# Redesigning a minibinder for 2-dehydro-3-deoxyphosphooctonate aldolase

The target was 2-dehydro-3-deoxyphosphooctonate aldolase from Oceanobacillus: MAHNFYNGRICLNVLAADITNAKEIYEATDGHVLIGLLSSNYNSVHEALEDIKVYDKELDGAISLGLGGGNPEQWKMVADISREYQPRHINQVFPKVGYTRATVNHSQTMINSLVKPTGRPGFVDIATGPTNKDPIIVEVEAAIQLSKEMGGNSLKFFPMGGTSRLEEYEAVAEACAREGFYLEPTGGIDVQNSSQIMEIALRAGVKKVIPHVYSSIIDASTGRTKLEDVQSIYHFVKQLGDQYGE

The starting design was a helical minibinder of 63 residues: SEKDEFMEMFEEELEEFLQKNLGKDSKDFSKAFQDFIEEMKDRFKEQFGDEDPDEFFKPYLKS

Folding the sequences together gives this model.
């Protein structure tokens, strides 16, 4: 994970349509990227592992194992895959972070804990698991402390809605910084707003930021992540990583 | 708010759409994506009336 972060601070998380698209992205970002592989794409652990083997080899392990839309029904598939292959980065629903840490049995794997916005700065909703029916609203620091105890490393703040929740997002970033926790802002990030979203986290003091940029940079006509958009965002990554480095 | 709830639903639906359609050939992906976005815009207009759906969806799309 350490070398995936530009200047130790920023690592992109993006999708790729196939291994060719993924290799182009990996090269264009100098390896400061994680390629998302979504458990919901697979009918079985075996099927997932076959695909992961290709990506792992070609990308030097720069893989983020994800649920697909925060779908809580995928929590077990994510955990089961992680038992057989220890990815550098895992996305998991909040209540299943501890199970996933025990299952992956690898201290270097970064586990990203899914929390939702609440509309109230300083608070998050941790009711992201498969049996959660009602919101469970807690202070961001409380969510971080619970995640740390379960072996989590970062918050996935999703769905962020681009810049529609900046005050709330900034409060999450500030809490992560105070607690020495990492942050993956997720939802509605595009080329135009990416620099602002990254800078808010860095200025707050978050040591590792993983901007999660999916749909806005996918070519609607092909389903491929657009290399020129990746390059544009990576330019901002380098600028900000140099400005807020160390 | 009602827009916050719609945004949450849309982002979840969008990621599910991407998972189902990654790896399709370009023509099939393009058609599916167009249909998906048109459906989401229709749902937006049904719920929010005269508000401009294009501004709402802009952060998720590149025109």
């Amino acid at each position: 994970m350490a070398h995936n972060f530009y200047n130790g601070r920023i690592c992109l998380n993006v999708l790729a349509a196939d291994i060719t698209n993924a290799k182009e992205i990996y090269e264009a970002t100098d390896g400061h990227v994680l390629i998302g592989l979504l458990s919901s794409n697979y009918n079985s652990v075996h099927e997932a592992l076959e695909d992961i083997k290709v990506y792992d080899k070609e990308l030097d392990g720069a893989i983020s194992l994800g649920l697909g839309g925060g779908n809580p029904e995928q929590w077990k598939m994510v955990a089961d895959i992680s038992r057989e292959y220890q990815p550098r980065h895992i996305n998991q629903v909040f209540p299943k972070v501890g199970y996933t840490r025990a299952t992956v049995n690898h201290s270097q794997t970064m586990i990203n804990s899914l929390v939702k916005p609440t509309g109230r700065p300083g608070f998050v909703d941790i009711a992201t698991g498969p049996t959660n029916k009602d919101p469970i609203i807690v202070e961001v620091e409380a969510a971080i402390q619970l995640s740390k105890e379960m072996g989590g490393n970062s918050l996935k703040f999703f769905p962020m809605g681009g810049t529609s929740r900046l005050e709330e997002y900034e409060a999450v970033a500030e809490a992560c910084a105070r607690e020495g926790f990492y942050l993956e802002p997720t939802g509605g990030i595009d080329v135009q707003n990416s620099s602002q979203i990254m800078e808010i986290a860095l200025r707050a003091g978050v040591k590792k930021v993983i901007p999660h940029v999916y749909s806005s940079i996918i070519d609607a006509s092909t389903g491929r992540t657009k290399l020129e958009d990746v390059q544009s965002i990576y330019h901002f990554v380098k600028q900000l990583g140099d400005q807020y480095g160390e | 708010s009602e827009k916050d709830e719609f945004m949450e639903m849309f982002e979840e639906e969008l990621e599910e759409f991407l998972q189902k359609n990654l790896g399709k050939d370009s023509k099939d992906f393009s058609k599916a994506f167009q249909d998906f976005i048109e459906e989401m815009k229709d749902r937006f207009k049904e719920q929010f009336g005269d508000e401009d759906p294009d501004e709402f969806f802009k952060p998720y799309l590149k025109s």

The site on the target consisted mostly of loops. It took in Leu15 to Ala17, Gly68 and Gly69, a stretch from Pro159 to Arg165, Gly187 and Gly188, and a run from His212 to Gly223, together with Leu38 on a strand and Asn41 on a helix.

All structures and outcomes below reflect a computational prediction of the interface, and none was measured in a laboratory. In each round, a script made one or more swaps in the current lead, meaning the best binder so far. The first lead was the starting design, which could not be placed on the target with confidence.

Round 1. Q19E+S30G+D35E changed one residue in the binder's first helix and two in its second. Without a reliable starting pose, the old residues had no assignable contacts. The variant's predicted affinity for the target decreased, and it was set aside. It too lacked a reliable pose, so contacts could not explain the decline, although a flexible glycine may have weakened the second helix.

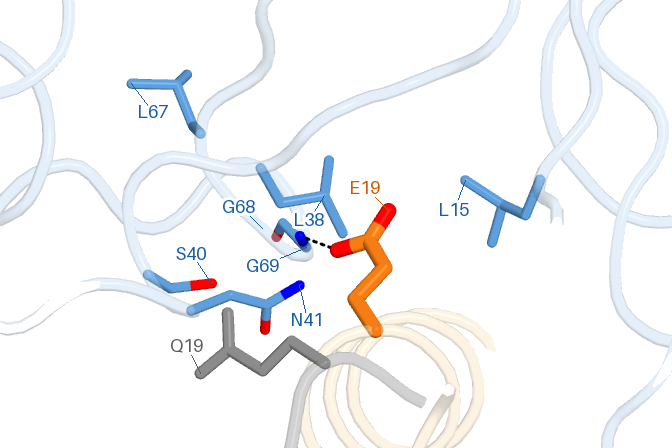
The Q19E swap, with the old side chain in gray, the new one in orange, and target residues including Leu38, Asn41 and Gly69 in blue. Only one of the repeated predictions is pictured each time, with dashes for its possible hydrogen bonds; only those that persist from model to model count as bonds in the text.

Round 2. E8I+Q19E+L22I+S26P altered the first helix, the following loop and the second helix of the same unplaced design. With these swaps, the binder likely ranked above the start, and it became the current lead. A defined pose emerged, with binder Ile8 against target Pro159, Ile22 against target Ala16 and Ala17, and Pro26 against target Thr222. Binder Glu19 lay on target Leu38 and Gly68 and hydrogen-bonded to the Gly69 backbone. Nonpolar contacts around a polar anchor plausibly helped, but no swap could be credited alone, and Q19E had not sufficed in round 1.

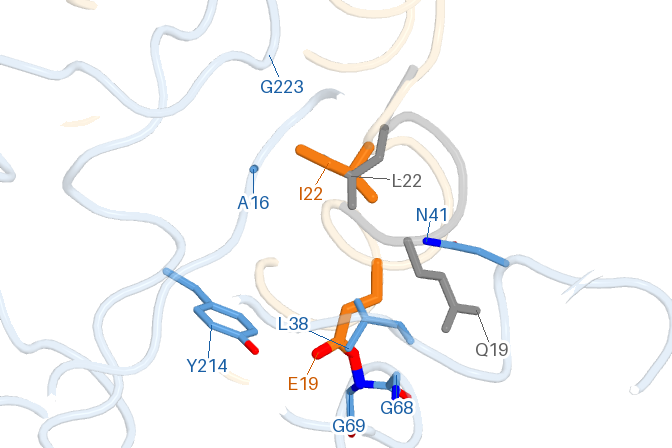
Q19E and L22I, shown with target Ala16, Leu38, Gly68 and Gly69.

Round 3. E19Q+P26A+Y60F replaced the glutamate bonded to target Gly69, the proline on target Thr222, and a third-helix tyrosine with no consistent contact. The result was a large decline in predicted binding, and the lead stood. The pose became uncertain again. Glutamine is a weaker hydrogen-bond acceptor than glutamate, and alanine restrains the backbone less than proline, so either change could have contributed.

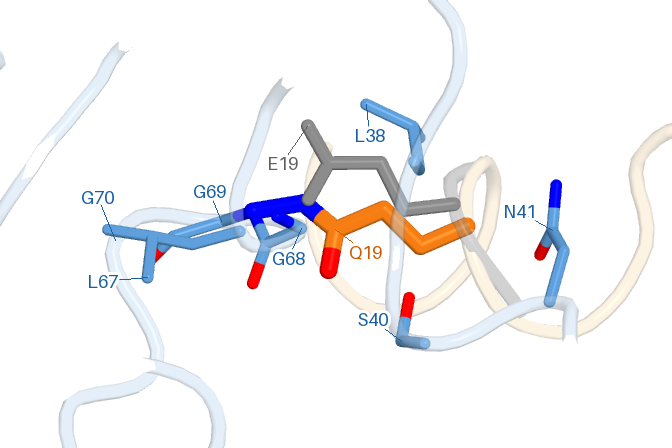
E19Q, shown with target Leu38, Asn41, Gly68 and Gly69.

Round 4. E5D+E16K+F29R+K62R included binder Phe29, which rested on target Ala220, Thr222 and Gly223. Binder Glu16 only grazed target Gly69, while Glu5 and Lys62 had no lasting partners. Computed affinity decreased sharply, and the swaps were dropped. No dependable pose remained. A likely cause was the exchange of a flat aromatic ring for a flexible, charged chain against uncharged loop residues.

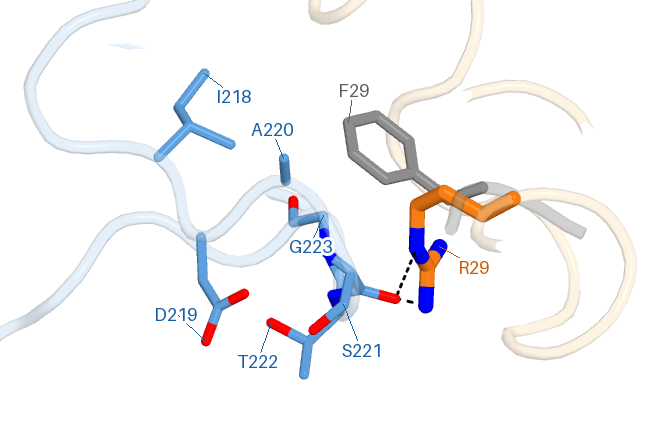
F29R, shown with target residues Ile218 to Gly223.

Round 5. F29Y added a hydroxyl to that same ring beside target Ala220, Thr222 and Gly223. With this swap alone, the binder was predicted to rank far above the current lead, which it replaced. Tyr29 lay along target Ala220 to Gly223 and hydrogen-bonded to the backbones of both those residues. The pose shifted, bringing binder Leu14 onto target Ala220 and Glu15 onto target Ser215, and bonding the Glu19 backbone to target Asn41. Binder Ile8 left target Pro159, and Glu11 left target Gly161 and Gly187. Tyrosine probably suited the loop because it kept the ring while offering a polar partner to accessible backbone.

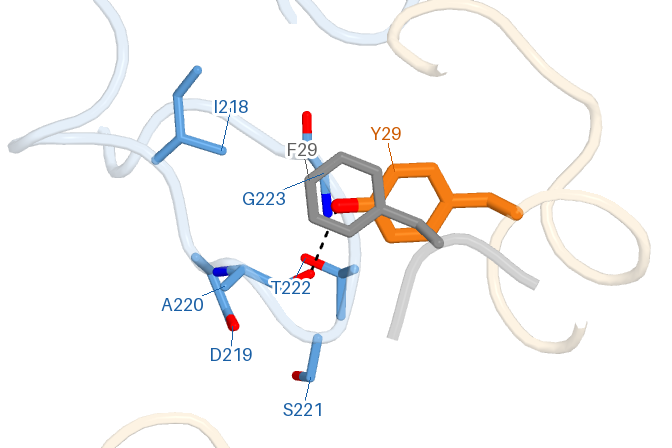
F29Y, shown with target Ala220, Ser221, Thr222 and Gly223.

Round 6. E11D+E15D+S30G shortened three binder side chains, of which only Glu15, on target Ser215, made a steady contact. These swaps brought a decline in modelled binding and were not kept. Asp15 gained a hydrogen bond to target Ser215, but binder Leu14 lost target Ala220. As in round 1, glycine at position 30 may have loosened the second helix.

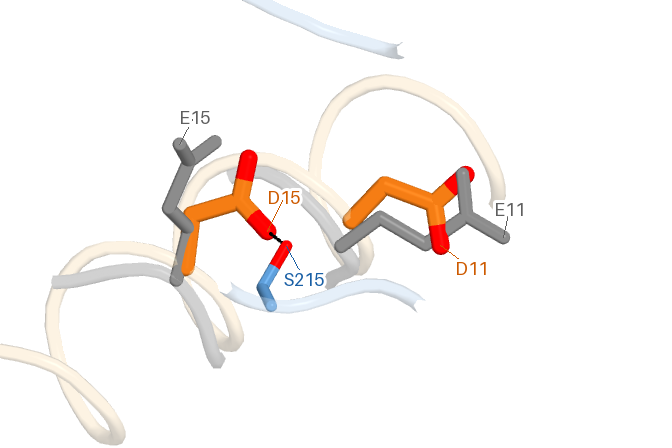
E15D and E11D, shown with target Ser215.

Round 7. E15D+E16A+L18A trimmed the first helix, where Glu15 touched target Ser215, Leu18 touched target Ser215 and Ile218, and Glu16 had no regular partner. Predicted affinity increased, and the variant became the current lead. Asp15 hydrogen-bonded to both the side chain and backbone of target Ser215, with Ala18 against the same serine. In a shifted pose, binder Ile8, Glu12 and Leu14 met target Ser164, Pro159 and Ser215, respectively. Leu14 left target Ala220, and Tyr29 lost its bond to that alanine and its contact with target Ser221. Shorter side chains may have let the helix settle closer, though their effects were not separated.

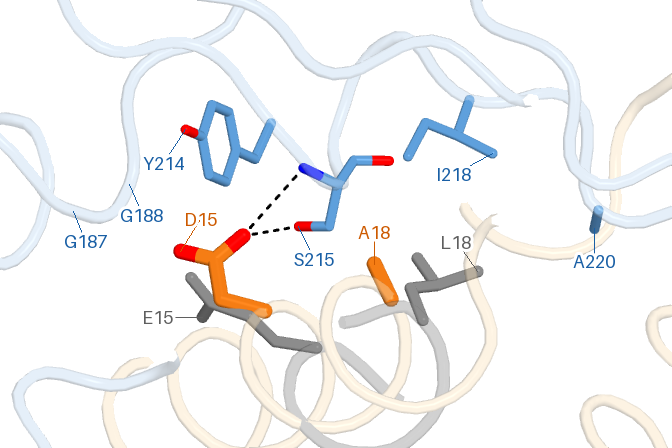
L18A and E15D, shown with target Tyr214, Ser215 and Ile218.

Round 8. M7K+F33Y+K62P changed binder Phe33, which lay against target Ala220, and two residues without stable contacts. With these swaps, the binder likely ranked above the current lead, and all three were carried forward. Tyr33 kept the contact with target Ala220 and Pro62 joined it there, while Lys7 found no steady partner. Fuller enclosure of the alanine's methyl group was a plausible source of the gain.

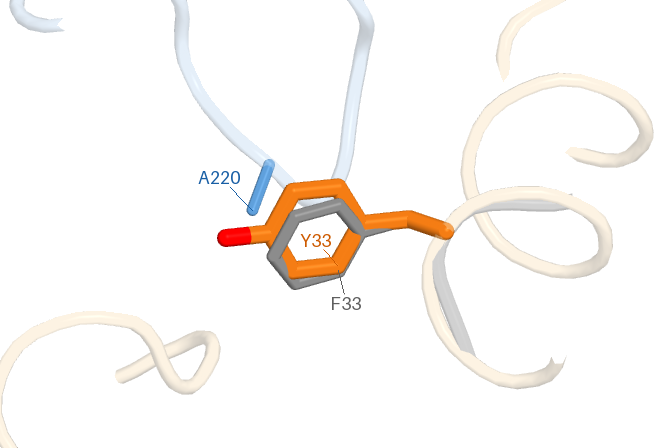
F33Y, shown with target Ala220.

Round 9. L14K+E19R+P26I+S30P replaced Glu19, which by now touched target Tyr214 as well as Leu38, Asn41, Gly68 and Gly69. Binder Leu14, Pro26 and Ser30 lay on target Ser215, Thr222 and Ser221, respectively. The swaps produced a decline in predicted binding and were discarded. Arg19 hydrogen-bonded to target His212, but lacked the Gly69 bond and sat near the positive charge of target Lys156. Lys14 bonded to the target Ser215 backbone, while binder Asp15 lost both its bonds there. Charge repulsion and the lost bonds probably outweighed the new ones.

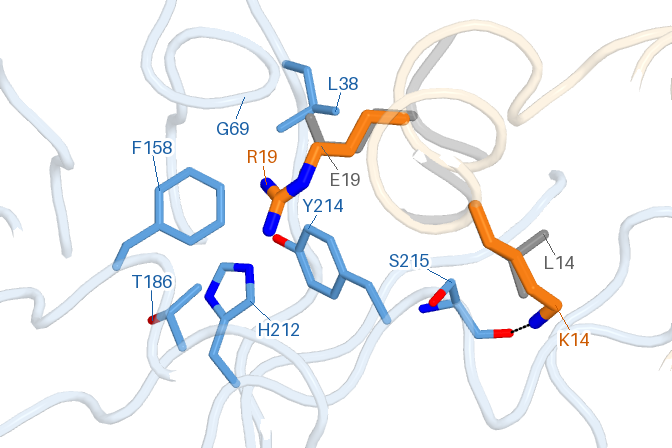
E19R and L14K, shown with target Gly69, His212, Tyr214 and Ser215.

Round 10. D15L+A18V+E19K+I22G changed two binder residues on target Ser215, the glutamate at target Gly69, and the isoleucine covering target Leu15 to Ala17. Expected affinity decreased greatly, leaving the lead unchanged. The variant could not be positioned reliably. Leucine and lysine side chains cannot accept hydrogen bonds as the acids could, and glycine offers no side chain for packing, so several supports probably failed together.

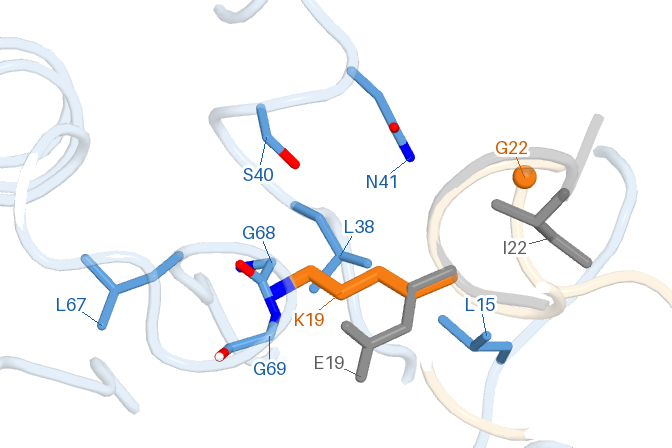
E19K and I22G, laid onto the earlier design's pose, with target Leu15, Leu38, Asn41 and Gly69.

Round 11. A18I enlarged the binder alanine beside target Ser215. With this single swap, the binder was predicted to rank far below the current lead, which was retained. Ile18 reached target Ser215, Ile218 and Ala220, and binder Leu14 and Tyr29 recovered the contacts given up in round 7. However, binder Ile8, Pro26 and Ser30 parted from target Ser164, Thr222 and Ser221. The bulky, branched side chain seemed to gain local contact at the expense of the wider fit.

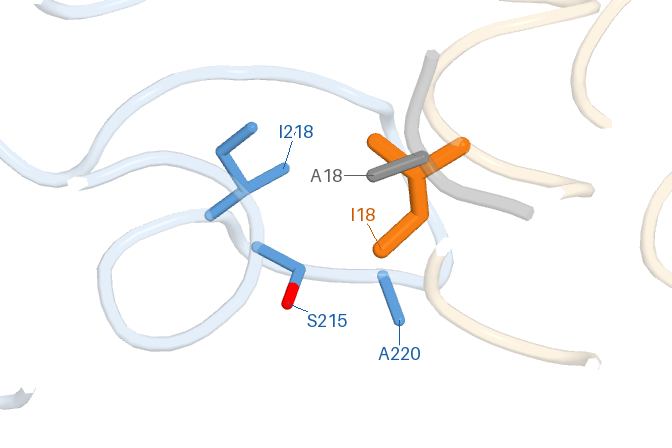
A18I, shown with target Ser215, Ile218 and Ala220.

Round 12. L14F+E19W+G23F put aromatic rings in place of the leucine on target Ser215, the glutamate at target Gly69, and a loop glycine that brushed target Ala17. What followed was a steep decline in computed binding, and the variant was dropped. With no trustworthy pose, the cause was uncertain. Tryptophan lacked the anchoring carboxylate, and phenylalanine may have strained a binder loop shaped around glycine.

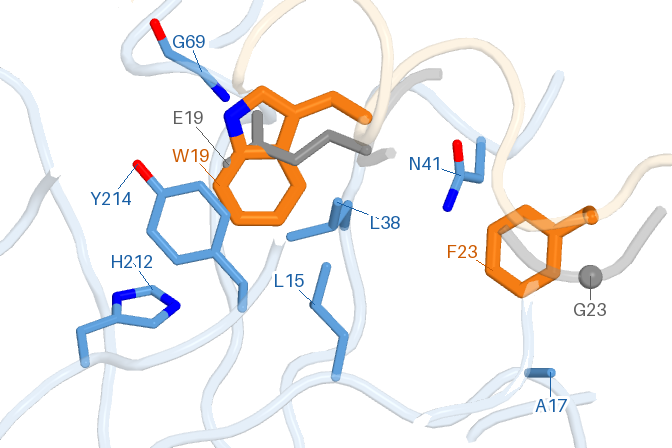
E19W and G23F, shown with target Ala17, Leu38, Gly69 and Tyr214.

Round 13. E11H+P26A+Y33N+Y60R changed binder Pro26 on target Thr222 and Tyr33 on target Ala220. Binder Glu11 only skimmed target Gly188 and Ser215, as Tyr60 did target Ala220. Predicted affinity decreased markedly, so the lead stood. Yet Ala26 and Asn33 kept the same partners, and Arg60 gained a hydrogen bond to the target Ile218 backbone. The contacts did not explain the loss. Reduced rigidity or poorer aromatic packing within the binder was a possibility.

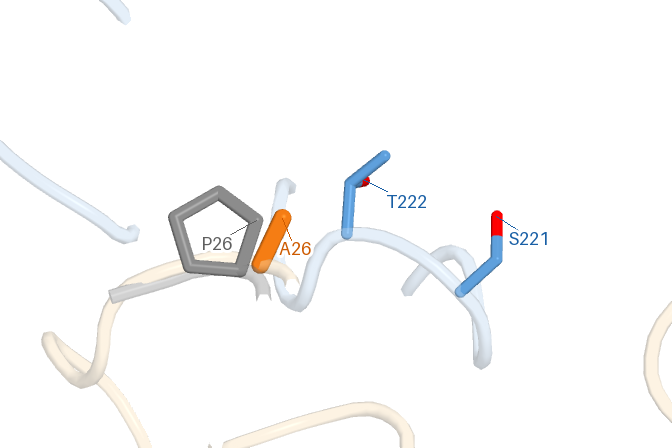
P26A, shown with target Ser221 and Thr222.

Round 14. I8V+E12P+K24Y+Y29S altered binder Ile8 on target Ser164, Glu12 on target Pro159, Lys24 at the edge of target Thr222, and Tyr29 across target Ile218, Ala220, Thr222 and Gly223. With these swaps, the binder likely ranked far below the current lead and was not kept. No clear pose was found. Serine could not cover the surface the ring had, and proline may have disrupted the first helix.

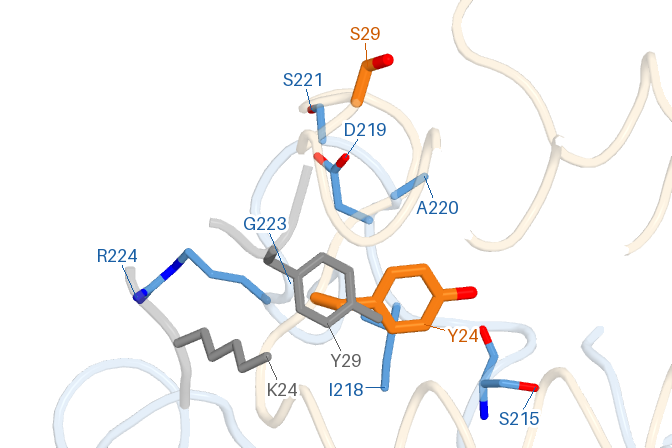
Y29S and K24Y, laid onto the earlier design's pose, with target Ile218, Ala220 and Gly223.

Round 15. E12Q+A18F+P62V changed binder residues touching target Pro159, Ser215 and Ala220, respectively. The result was a decline in modelled binding, and the lead remained. Each kept its partner, with Gln12 adding target Phe158, Phe18 adding target Ile218 and Gly223, and Val62 adding target Ser221. Binder Gly23 also gained a backbone hydrogen bond to target Ala17. However, Ile8 moved from target Ser164 to Pro159, Ile22 lost target Ala16, and Pro26 lost target Thr222. Bulk at position 18 again appeared to disturb the fit, although size could not be the whole explanation, since the smaller isoleucine alone had cost more.

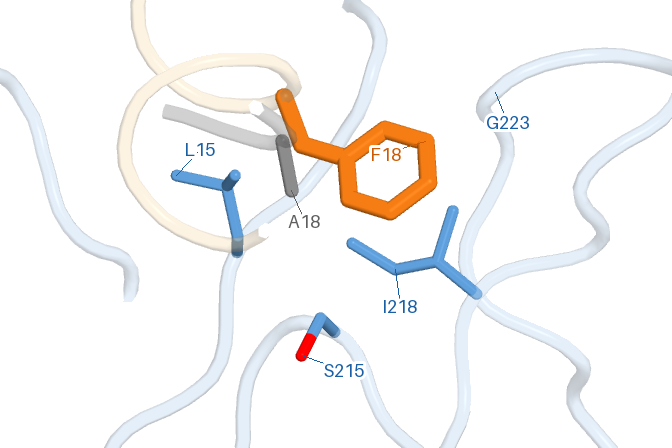
A18F, shown with target Leu15, Ser215, Ile218 and Gly223.

Round 16. I8A+E12R+D15N+E19W rewrote the face of the first helix that met target Ser164, Pro159, Ser215 and the Gly69 region. The variant's computed affinity decreased steeply, and it was set aside. Its placement was uncertain, plausibly because the hydrogen-bonding carboxylates at binder positions 15 and 19 had been removed together.

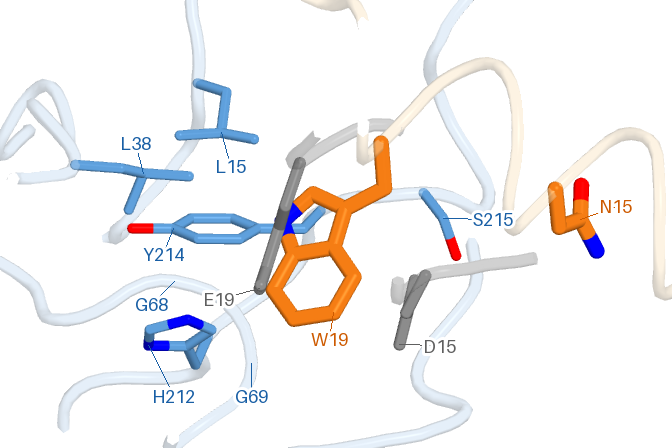
E19W and D15N, shown with target Leu38, Gly69, Tyr214 and Ser215.

Round 17. I8T+A18E+G23V replaced the isoleucine on target Ser164, the alanine on target Ser215, and the glycine in slight contact with target Ala17. The swaps gave a large decline in predicted binding and were not adopted. No convincing pose survived. A long, charged glutamate probably fitted poorly where a methyl group had sat, and valine may have restricted the binder's loop.

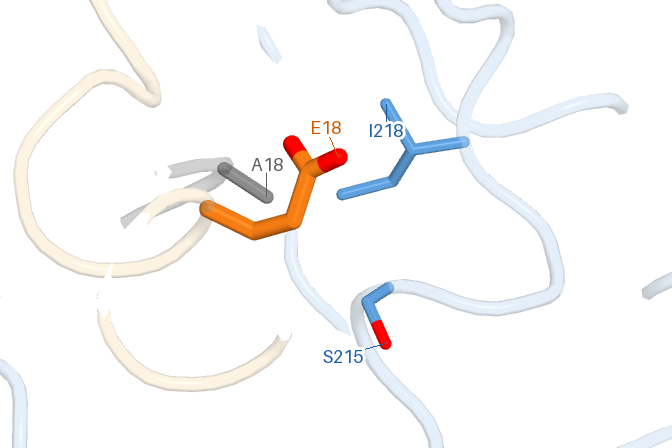
A18E, shown with target Ser215 and Ile218.

The best design overall was the lead from round 8, carrying M7K+E8I+E15D+E16A+L18A+Q19E+L22I+S26P+F29Y+F33Y+K62P. It had a confidently modelled interface and was predicted to bind far better than the start.

Its sequence was: SEKDEFKIMFEEELDAFAEKNIGKDPKDYSKAYQDFIEEMKDRFKEQFGDEDPDEFFKPYLPS

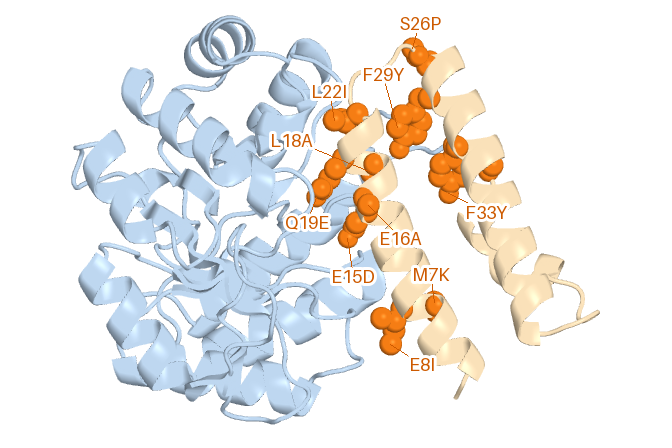
The final complex, with the target in pale blue, the binder in pale orange, and side chains that differ from the start as orange spheres.

Against this target, the predictions favored a binder that fitted closely to the loops and hydrogen-bonded to their backbone. The clearest evidence came from single swaps. Tyrosine was much preferred to phenylalanine at binder position 29, along target Ile218 to Gly223, although its initial hydrogen bonds were absent from the final interface. Alanine was much preferred to isoleucine at position 18, beside target Ser215.

Combined swaps gave less direct support for aspartate at binder position 15, bonded to target Ser215, and glutamate at position 19, bonded to target Gly69 among Leu38, Gly68 and Tyr214. Around these, the favored binder placed Ile22 on target Leu15 to Ala17, Pro26 on target Thr222, and Tyr33 and Pro62 on target Ala220, with Ile8, Glu12, Leu14 and Ser30 completing its contact surface.

The predictions disfavored variants with larger residues at binder position 18, positive or aromatic residues at 19, no ring at 29, bulk in place of Gly23, or helix-breaking residues at 12 or 30. They also argued against adding a local contact where it cost the binder its existing ones elsewhere.